Student: The target is the DUF4157 domain-containing protein from Sulfurifustis variabilis: MRLLSAAEKEVFREATGRDAPGCVVQRWPWWWRDFRGLALGTVILVKDDSDRALVCHEAVHVAQFLADPVRFWFRYVAELARAGYVRNRYEREAAAVEAAARDIVTPPPGRS

The starting antibody Fv, numbered sequentially along each chain, is: VH: QVQLVQSGAEVKKPGESVKVSCKASGYSFTDADYHWVRQAPGQGLEWMGWIAPQFDMTQYNEKFKGRVTITADKSTSTAYMELSSLRSEDTAVYYCAREGFYDNYWGQGTTVTVSS VL: DIQMTQSPSSLSASVGDRVTITCKASQNIGTDLAWYQQKPGKAPKLLISSAYIRQSGVPSRFSGSGSGTDFTLTISSLQPEDFATYFCQQLYSYPSTFGQGTKVEIK

Predicted structure:
């Protein structure tokens, strides 16, 4: 279990225009689950903690939690019931940040 | 590449059940919602329900409630739809469709014929 | 349930024509609407998501517009490969529902 690295915070800041939330990262056993990562409050669980774009995705969920910790879980589940997983507005925000972070970490050809 | 490969055509009698499989490859299975949609001959599309495999969470069209069960097996990246108590009006092509964050793919369809 | 009403149910057009298909929702669905193309014997193909977002590989002659209850799919210059049936789908609430379809035929 570790804090966000300086590199991870910088990628998050560049992708979102905001400071990364205070959170911890725990590498999750890859043999146990068929998913890339998840956030539980301020704890990020990821299969590959070297994947900075994935870490940024889960950090968005930490920021969403911290913005309204009393009601976030209820609101997330309500969105899941309304629209499913991929159209859940919290997941769409996290996926958009992940895409932006991936461009920063692995720039498109012709930018280096 | 994402591919959704469905199980083969089935011929059933009224009162029987059918279980159609939809195997996904090329993308993360749990980063998507999987929908089941059917189309009777010469008719439009009818949404039956969906599953979010990440949460094992489902929603069903109430028209089919009690007869349809949608499941997923994360270890094989396969979604399933089982329709019980088949009737002749259940004769249709059954599609699975993946709704990903940046992609949308449909299986090739599975023809289910219900006849005496 | 949200009813989706397409018009027209069918149309005949010539190559090069501008084709307009409309879809009306029975309640406000924001922009949670998709447009599909389906050729005989094939699965539907997503053309437009979120009312106006053209999918990768879809020709620029296809465009979508609208919000709330009234939506339009436009084909600016009809090509031979565009003769198909078109469906709208609302993704706002469950059960997700489709329009009855619009068959576009060669004149």
């Amino acid at each position: 279990m570790r804090l966000l690295s300086a590199a991870e915070k910088e990628v998050f800041r560049e992708a979102t225009g905001r400071d990364a939330p205070g959170c911890v990262v725990q590498r999750w056993p890859w043999w146990w689950r068929d998913f890339r990562g998840l956030a539980l409050g301020t704890v990020i669980l990821v299969k590959d903690d070297s994947d900075r774009a994935l870490v940024c995705h889960e950090a968005v969920h930490v920021a969403q939690f911290l913005a309204d910790p009393v009601r976030f879980w209820f609101r997330y589940v309500a969105e899941l019931a309304r629209a499913g997983y991929v159209r859940n507005r919290y997941e769409r925000e996290a996926a958009a940040v992940e895409a932006a972070a991936r461009d920063i970490v692995t720039p498109p050809p012709g930018r280096s | 590449q994402v591919q959704l490969v469905q199980s083969g055509a089935e011929v059933k009698k009224p009162g029987e059940s059918v279980k159609v499989s939809c195997k996904a490859s090329g993308y993360s299975f749990t980063d998507a919602d999987y929908h089941w949609v059917r189309q009777a001959p010469g008719q439009g599309l009818e949404w039956m329900g969906w599953i979010a495999p990440q949460f094992d969470m489902t929603q069903y069209n109430e028209k089919f409630k009690g007869r349809v069960t949608i499941t997923a097996d994360k270890s094989t990246s396969t979604a399933y739809m089982e329709l019980s108590s088949l009737r002749s009006e259940d004769t249709a092509v059954y599609y699975c469709a993946r709704e990903g964050f940046y992609d949308n793919y449909w299986g090739q369809g599975t023809t289910v014929t219900v006849s005496s | 349930d949200i009813q989706m009403t397409q018009s027209p149910s069918s149309l005949s057009a010539s190559v090069g024509d501008r084709v307009t298909i409309t879809c009306k929702a029975s309640q406000n669905i924001g922009t949670d609407l998709a447009w599909y193309q389906q050729k005989p014997g094939k699965a539907p193909k997503l053309l437009i998501s979120s009312a106006y977002i053209r999918q990768s590989g879809v020709p620029s002659r296809f465009s979508g517009s609208g919000s709330g209850t009234d939506f339009t799919l436009t084909i600016s210059s009809l090509q031979p490969e565009d003769f198909a049936t078109y469906f709208c789908q609302q993704l706002y609430s469950y059960p997700s529902t489709f329009g009855q379809g619009t068959k576009v035929e060669i004149k």

Tutor: Every structure and binding outcome here comes from computation rather than measurement.

Student: Is the mutant with Y to N at light position 94 better, worse or the same as our starting reference?

Tutor: Better, by prediction, so it becomes the reference. In CDR-L3, Y94 lies against target R82 and A83 and hydrogen-bonds to the A83 backbone. Asparagine only grazes target A81 and R82, so the contacts don't explain the gain.

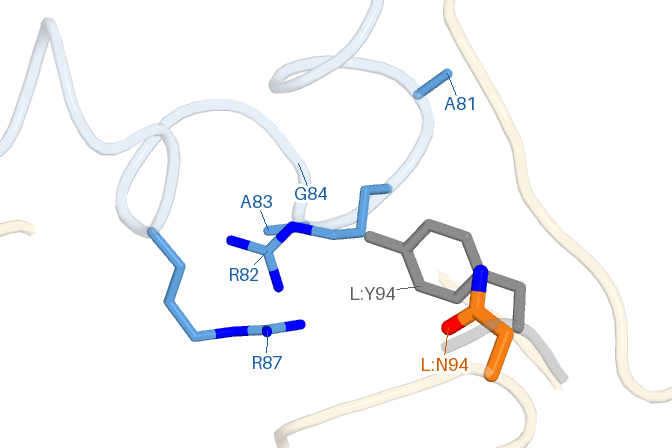
Y to N at light position 94, with the old side chain gray, the new orange, and target A81, R82, A83, G84 and R87 blue. These views use one predicted model apiece and draw its polar contacts as dashes; the text goes by what most predictions agree on, which may be fewer bonds.

Student: If we introduce A to P at heavy position 52, should we expect improvement?

Tutor: No, expect a steep decline. This CDR-H2 alanine brushes target Y85, while the mutant has no reliable pose. Proline may distort the loop.

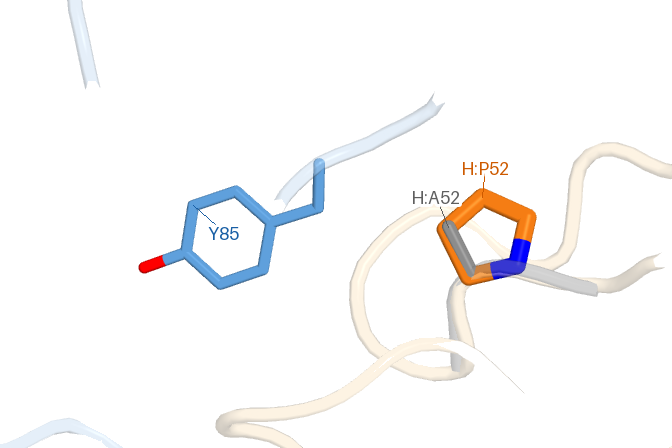
A to P at heavy position 52, overlaid on the earlier pose beside target Y85.

Student: Does Q to L at heavy position 54 impair binding?

Tutor: No, predicted binding improves, and we keep it. Leucine retains glutamine's contacts with target F35 and Y85 and adds D34, while its CDR-H2 neighbour F55 gains target F35. A hydrophobic side chain probably suits this aromatic patch.

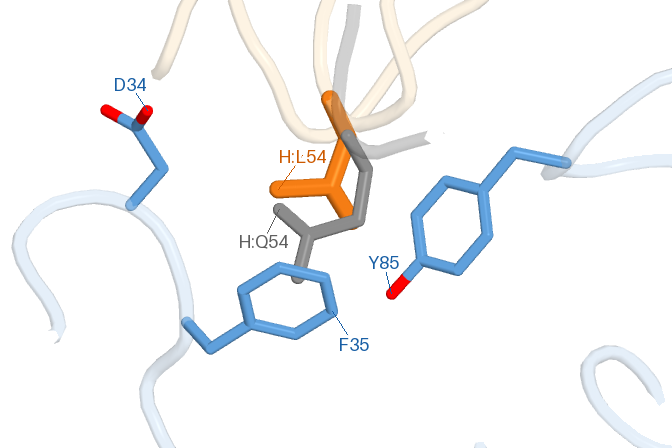
Q to L at heavy position 54, with target D34, F35 and Y85.

Student: How does W to Y at heavy position 50 compare with the reference?

Tutor: Worse, as modelled. The CDR-H2 tryptophan covers target A83 and G84. Tyrosine hydrogen-bonds to the G84 backbone but loses A83, and heavy D33 loses its G84 contact. The broader ring seems worth more than the new bond.

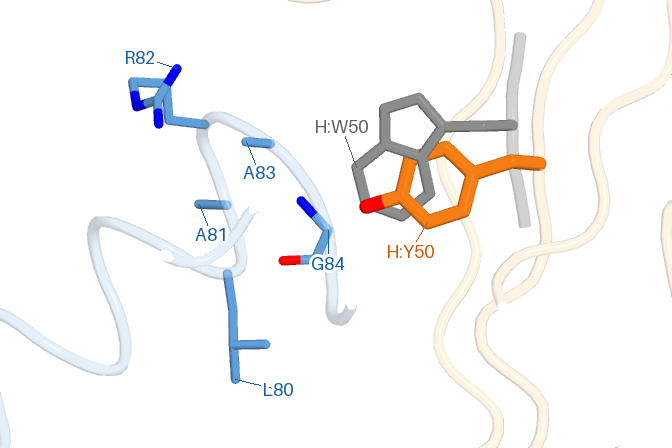
W to Y at heavy position 50, with target L80 through G84.

Student: Should we expect a gain from D to T at heavy position 33, L to Y at heavy 54 and L to Y at light 91?

Tutor: No, expect a large loss, with no dependable pose. In the reference, heavy D33 grips the backbone of target Y85 and V86, heavy L54 meets the aromatic patch, and light L91 contacts target R87. The blame cannot be divided.

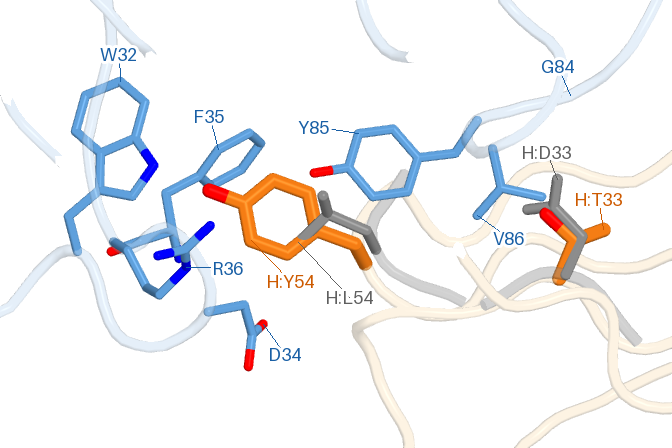
D to T at heavy position 33 and L to Y at heavy 54, overlaid on the earlier pose near target F35, Y85 and V86.

Student: Do T to S at heavy position 30, H to R at heavy 35 and A to D at light 51 impair binding?

Tutor: No, predicted binding improves, and all three join the reference. In CDR-H1, S30 rests against target D34, which threonine only skims. R35, unlike histidine, bonds to the target's A83 backbone and contacts R87. Light position 51 makes no lasting contact either way. Elsewhere, heavy Y102 settles against target A95 and light R54 gains bonds to target A99 and D103, while light L91 loses its hydrogen bond to target R87. No single mutation can take the credit.

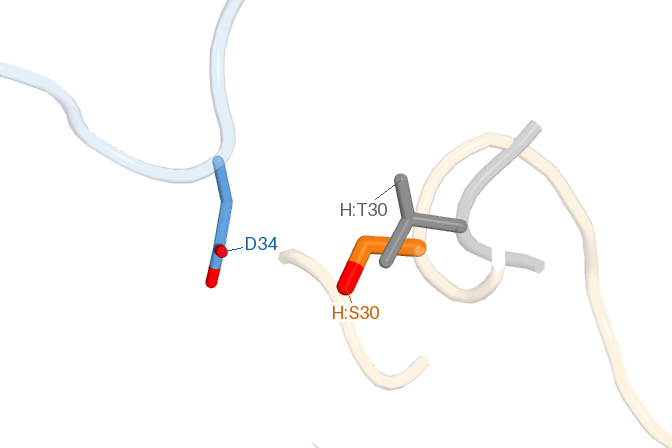
T to S at heavy position 30, with target D34.

Student: Is R to K at light position 54 better, worse or the same?

Tutor: About the same in prediction, so the reference stands. This CDR-L2 arginine bonds to the target's A99 backbone and forms a salt bridge with D103. Lysine does neither, suggesting those links contribute little.

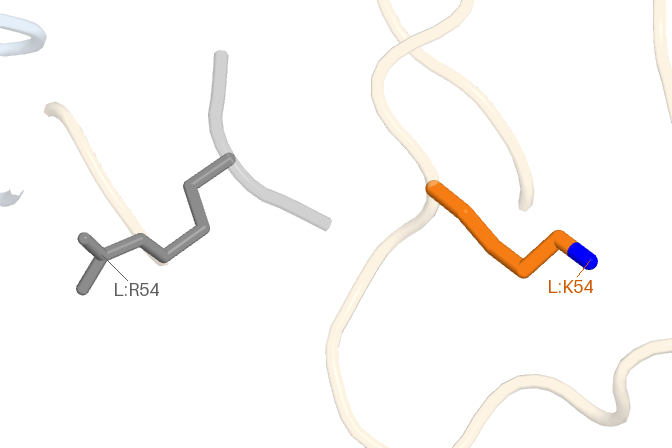
R to K at light position 54, with the old binder overlaid on the new pose.

Student: Would G to P at heavy position 100 help?

Tutor: No, expect a sharp decline. The CDR-H3 glycine grazes target V86, and proline makes no stable contact. The pose shifts, gaining contacts with target R92 but separating heavy R35 and W50 from target A83. The loop may need glycine's backbone freedom.

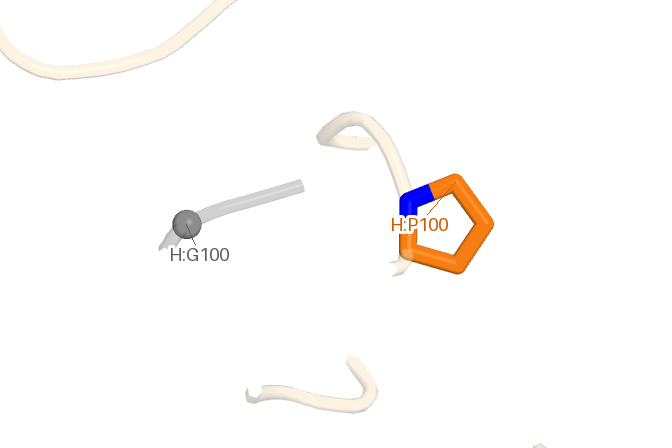
G to P at heavy position 100, with the old binder overlaid on the new pose.

Student: Does binding suffer with R to K at heavy position 35, Y to V at heavy 102 and Y to H at light 52?

Tutor: Yes, predicted binding falls greatly. Heavy K35 loses the bond to target A83 and puts positive charge near target R87. Heavy V102 gives up tyrosine's hold on target A95 and A99. Light position 52 stays out of steady contact. Either heavy mutation could plausibly hurt, but neither is isolated.

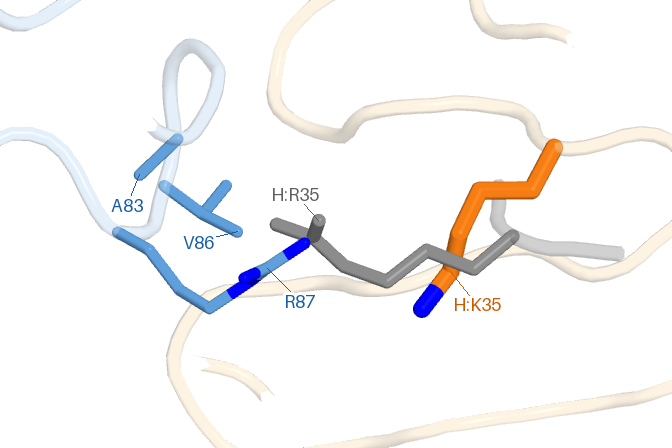
R to K at heavy position 35, with target A83, V86 and R87.

Student: How does S to I at light position 93 compare?

Tutor: It is predicted to be about level, and is not kept. Neither residue at this CDR-L3 site engages the target consistently.

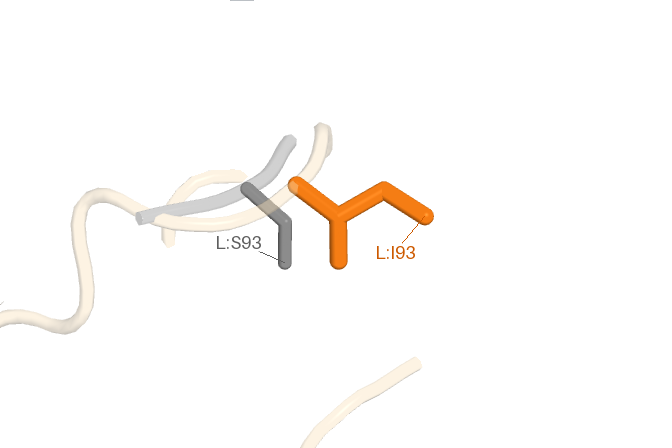
S to I at light position 93.

Student: Should we expect improvement from S to R at heavy position 30, A to M at heavy 52 and E to G at heavy 99?

Tutor: No, expect a major decline, without a trustworthy pose. In the reference, heavy S30 meets target D34, heavy A52 brushes target Y85, and heavy E99 pairs with target R87. Crowding or the missing salt bridge could be responsible.

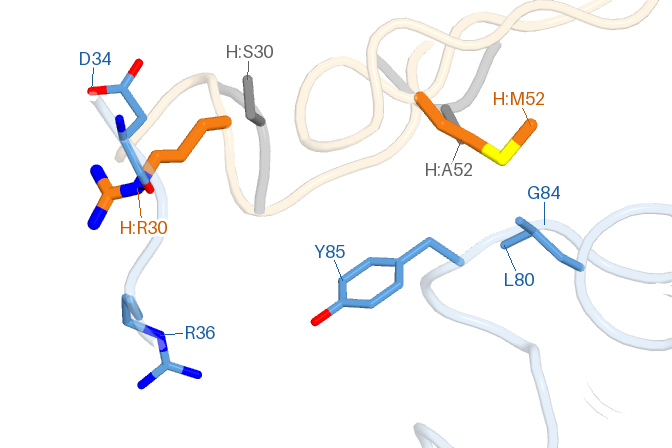
S to R at heavy position 30 and A to M at heavy 52, near target D34, R36 and Y85.

Student: Do F to Y at heavy position 55, E to Y at heavy 99 and N to Y at light 94 impair binding?

Tutor: Yes, modelled binding is weaker. Heavy Y55 trades target F35 for a hydrogen bond to Y76. Heavy Y99 loses the salt bridge to target R87 and only skims V86. Light Y94 keeps the bond asparagine now makes to the target's R82 backbone. The lost charge pair is a plausible but unisolated cause.

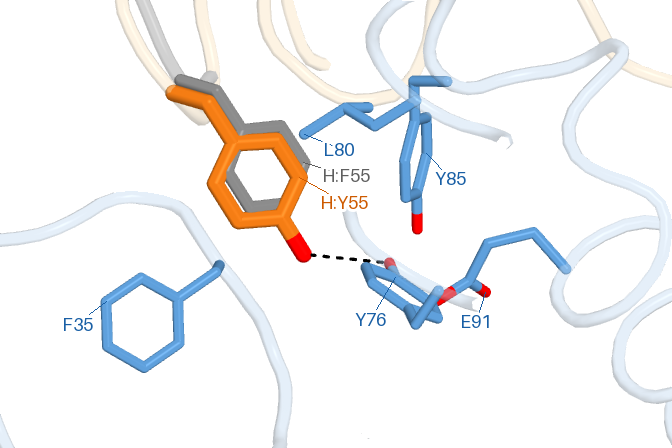
F to Y at heavy position 55, near target F35, Y76, L80 and Y85.

Student: Is A to W at heavy position 52 better, worse or the same?

Tutor: Far worse, by prediction. Where alanine just reaches target Y85, tryptophan presses against L80 and Y85. However, heavy F55 loses both and heavy L54 loses Y85, so bulk here apparently displaces useful neighbours.

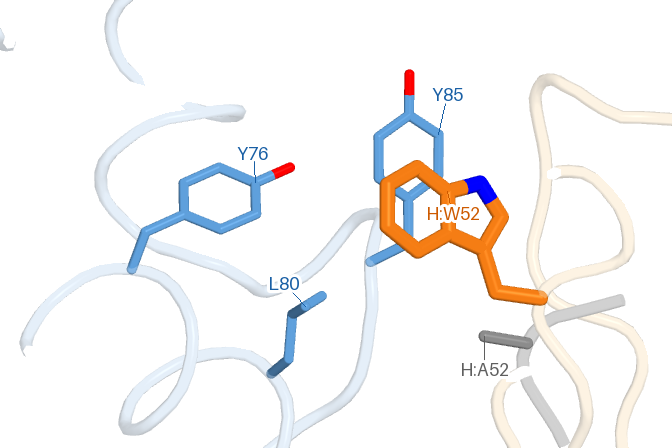
A to W at heavy position 52, with target Y76, L80 and Y85.

Student: Would I to T at light position 53 improve things?

Tutor: No, expect no meaningful change, so the reference stays. Isoleucine's faint contact with target R92 disappears, as do light R54's bonds, again suggesting that CDR-L2 contributes little.

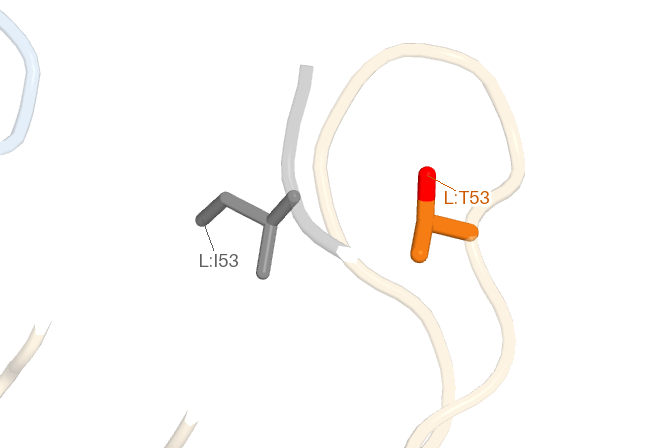
I to T at light position 53, with the old binder overlaid on the new pose.

Student: Is binding impaired by D to F at heavy position 33, W to K at heavy 50 and L to H at light 91?

Tutor: Yes, severely in the prediction, and no convincing pose emerges. All three original residues contact the target between A81 and R87, so any of the mutations could contribute.

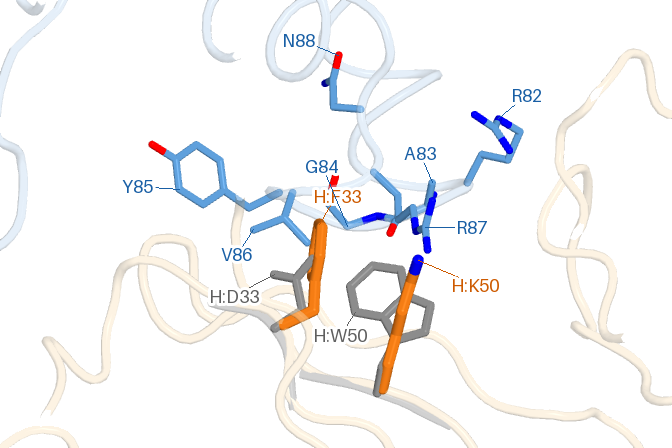
D to F at heavy position 33 and W to K at heavy 50, overlaid on the earlier pose beside target R82 through N88.

Student: How does D to F at heavy position 33 fare alone?

Tutor: Far worse, as computed, again with no reliable pose. Aspartate lies along target G84 to V86, accepting backbone hydrogen bonds. A bulky phenyl ring cannot replace those bonds, which probably explains why this mutation is so damaging by itself.

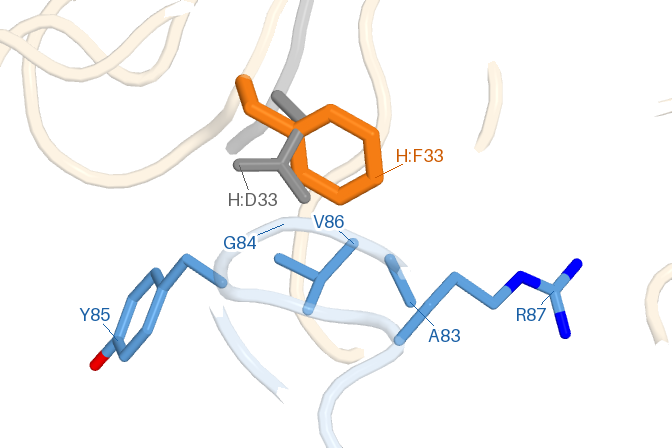
D to F at heavy position 33, overlaid on the earlier pose beside target A83 through R87.

Student: If we introduce F to L at heavy position 101, should the binder improve?

Tutor: No, expect a decline. Leucine keeps this CDR-H3 site's contacts with target Y85, V86 and A95 but loses E91, and light R54's bonds also go. The larger ring probably fills the site better.

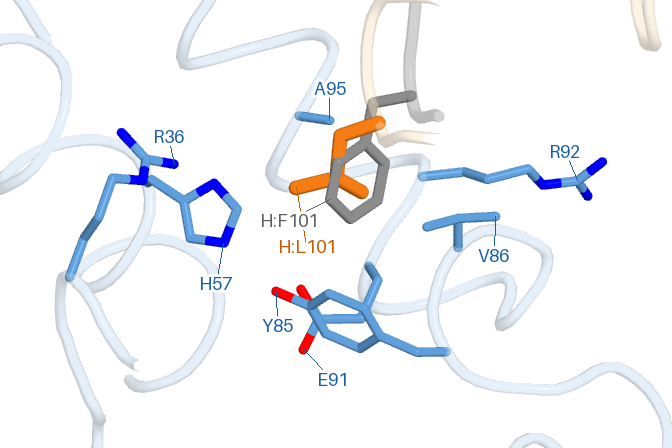
F to L at heavy position 101, near target Y85, V86, E91 and A95.

Student: Which design is best overall?

Tutor: It carries T to S at heavy position 30, H to R at heavy 35, Q to L at heavy 54, A to D at light 51 and Y to N at light 94. It is predicted to bind far better than the start, with moderate confidence in the interface: VH: QVQLVQSGAEVKKPGESVKVSCKASGYSFSDADYRWVRQAPGQGLEWMGWIAPLFDMTQYNEKFKGRVTITADKSTSTAYMELSSLRSEDTAVYYCAREGFYDNYWGQGTTVTVSS VL: DIQMTQSPSSLSASVGDRVTITCKASQNIGTDLAWYQQKPGKAPKLLISSDYIRQSGVPSRFSGSGSGTDFTLTISSLQPEDFATYFCQQLYSNPSTFGQGTKVEIK

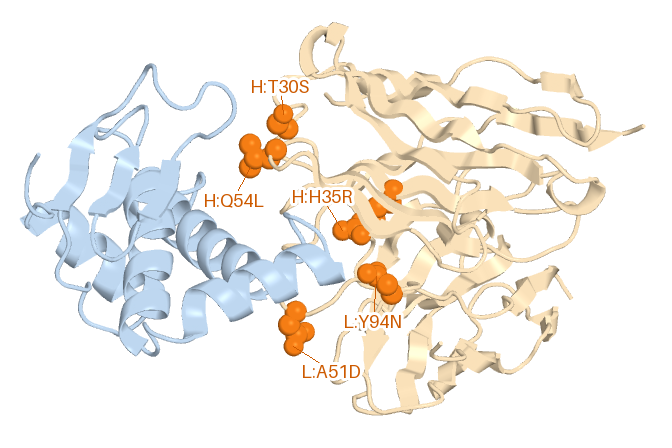
The final complex, with the target pale blue, the binder pale orange and the mutated side chains as orange spheres.

Student: So what does this target want from a binder?

Tutor: The predictions favor a heavy chain that grips the target's G84 to R87 loop, with aspartate at 33 for backbone bonds and broad aromatics at 50 and 101. They also favor hydrophobic heavy L54, alongside F55, against target F35 and Y85. Heavy R35 at the target's backbone, E99 opposite target R87 and Y102 on the helix at target A95 look useful, though that evidence comes from combined mutations.

In the light chain, asparagine is favored over tyrosine at 94, while 53, 54 and 93 tolerate the substitutions tried. The predictions argue against bulk at heavy 33 or 52, smaller side chains at heavy 50 or 101, and proline at heavy 52 or 100.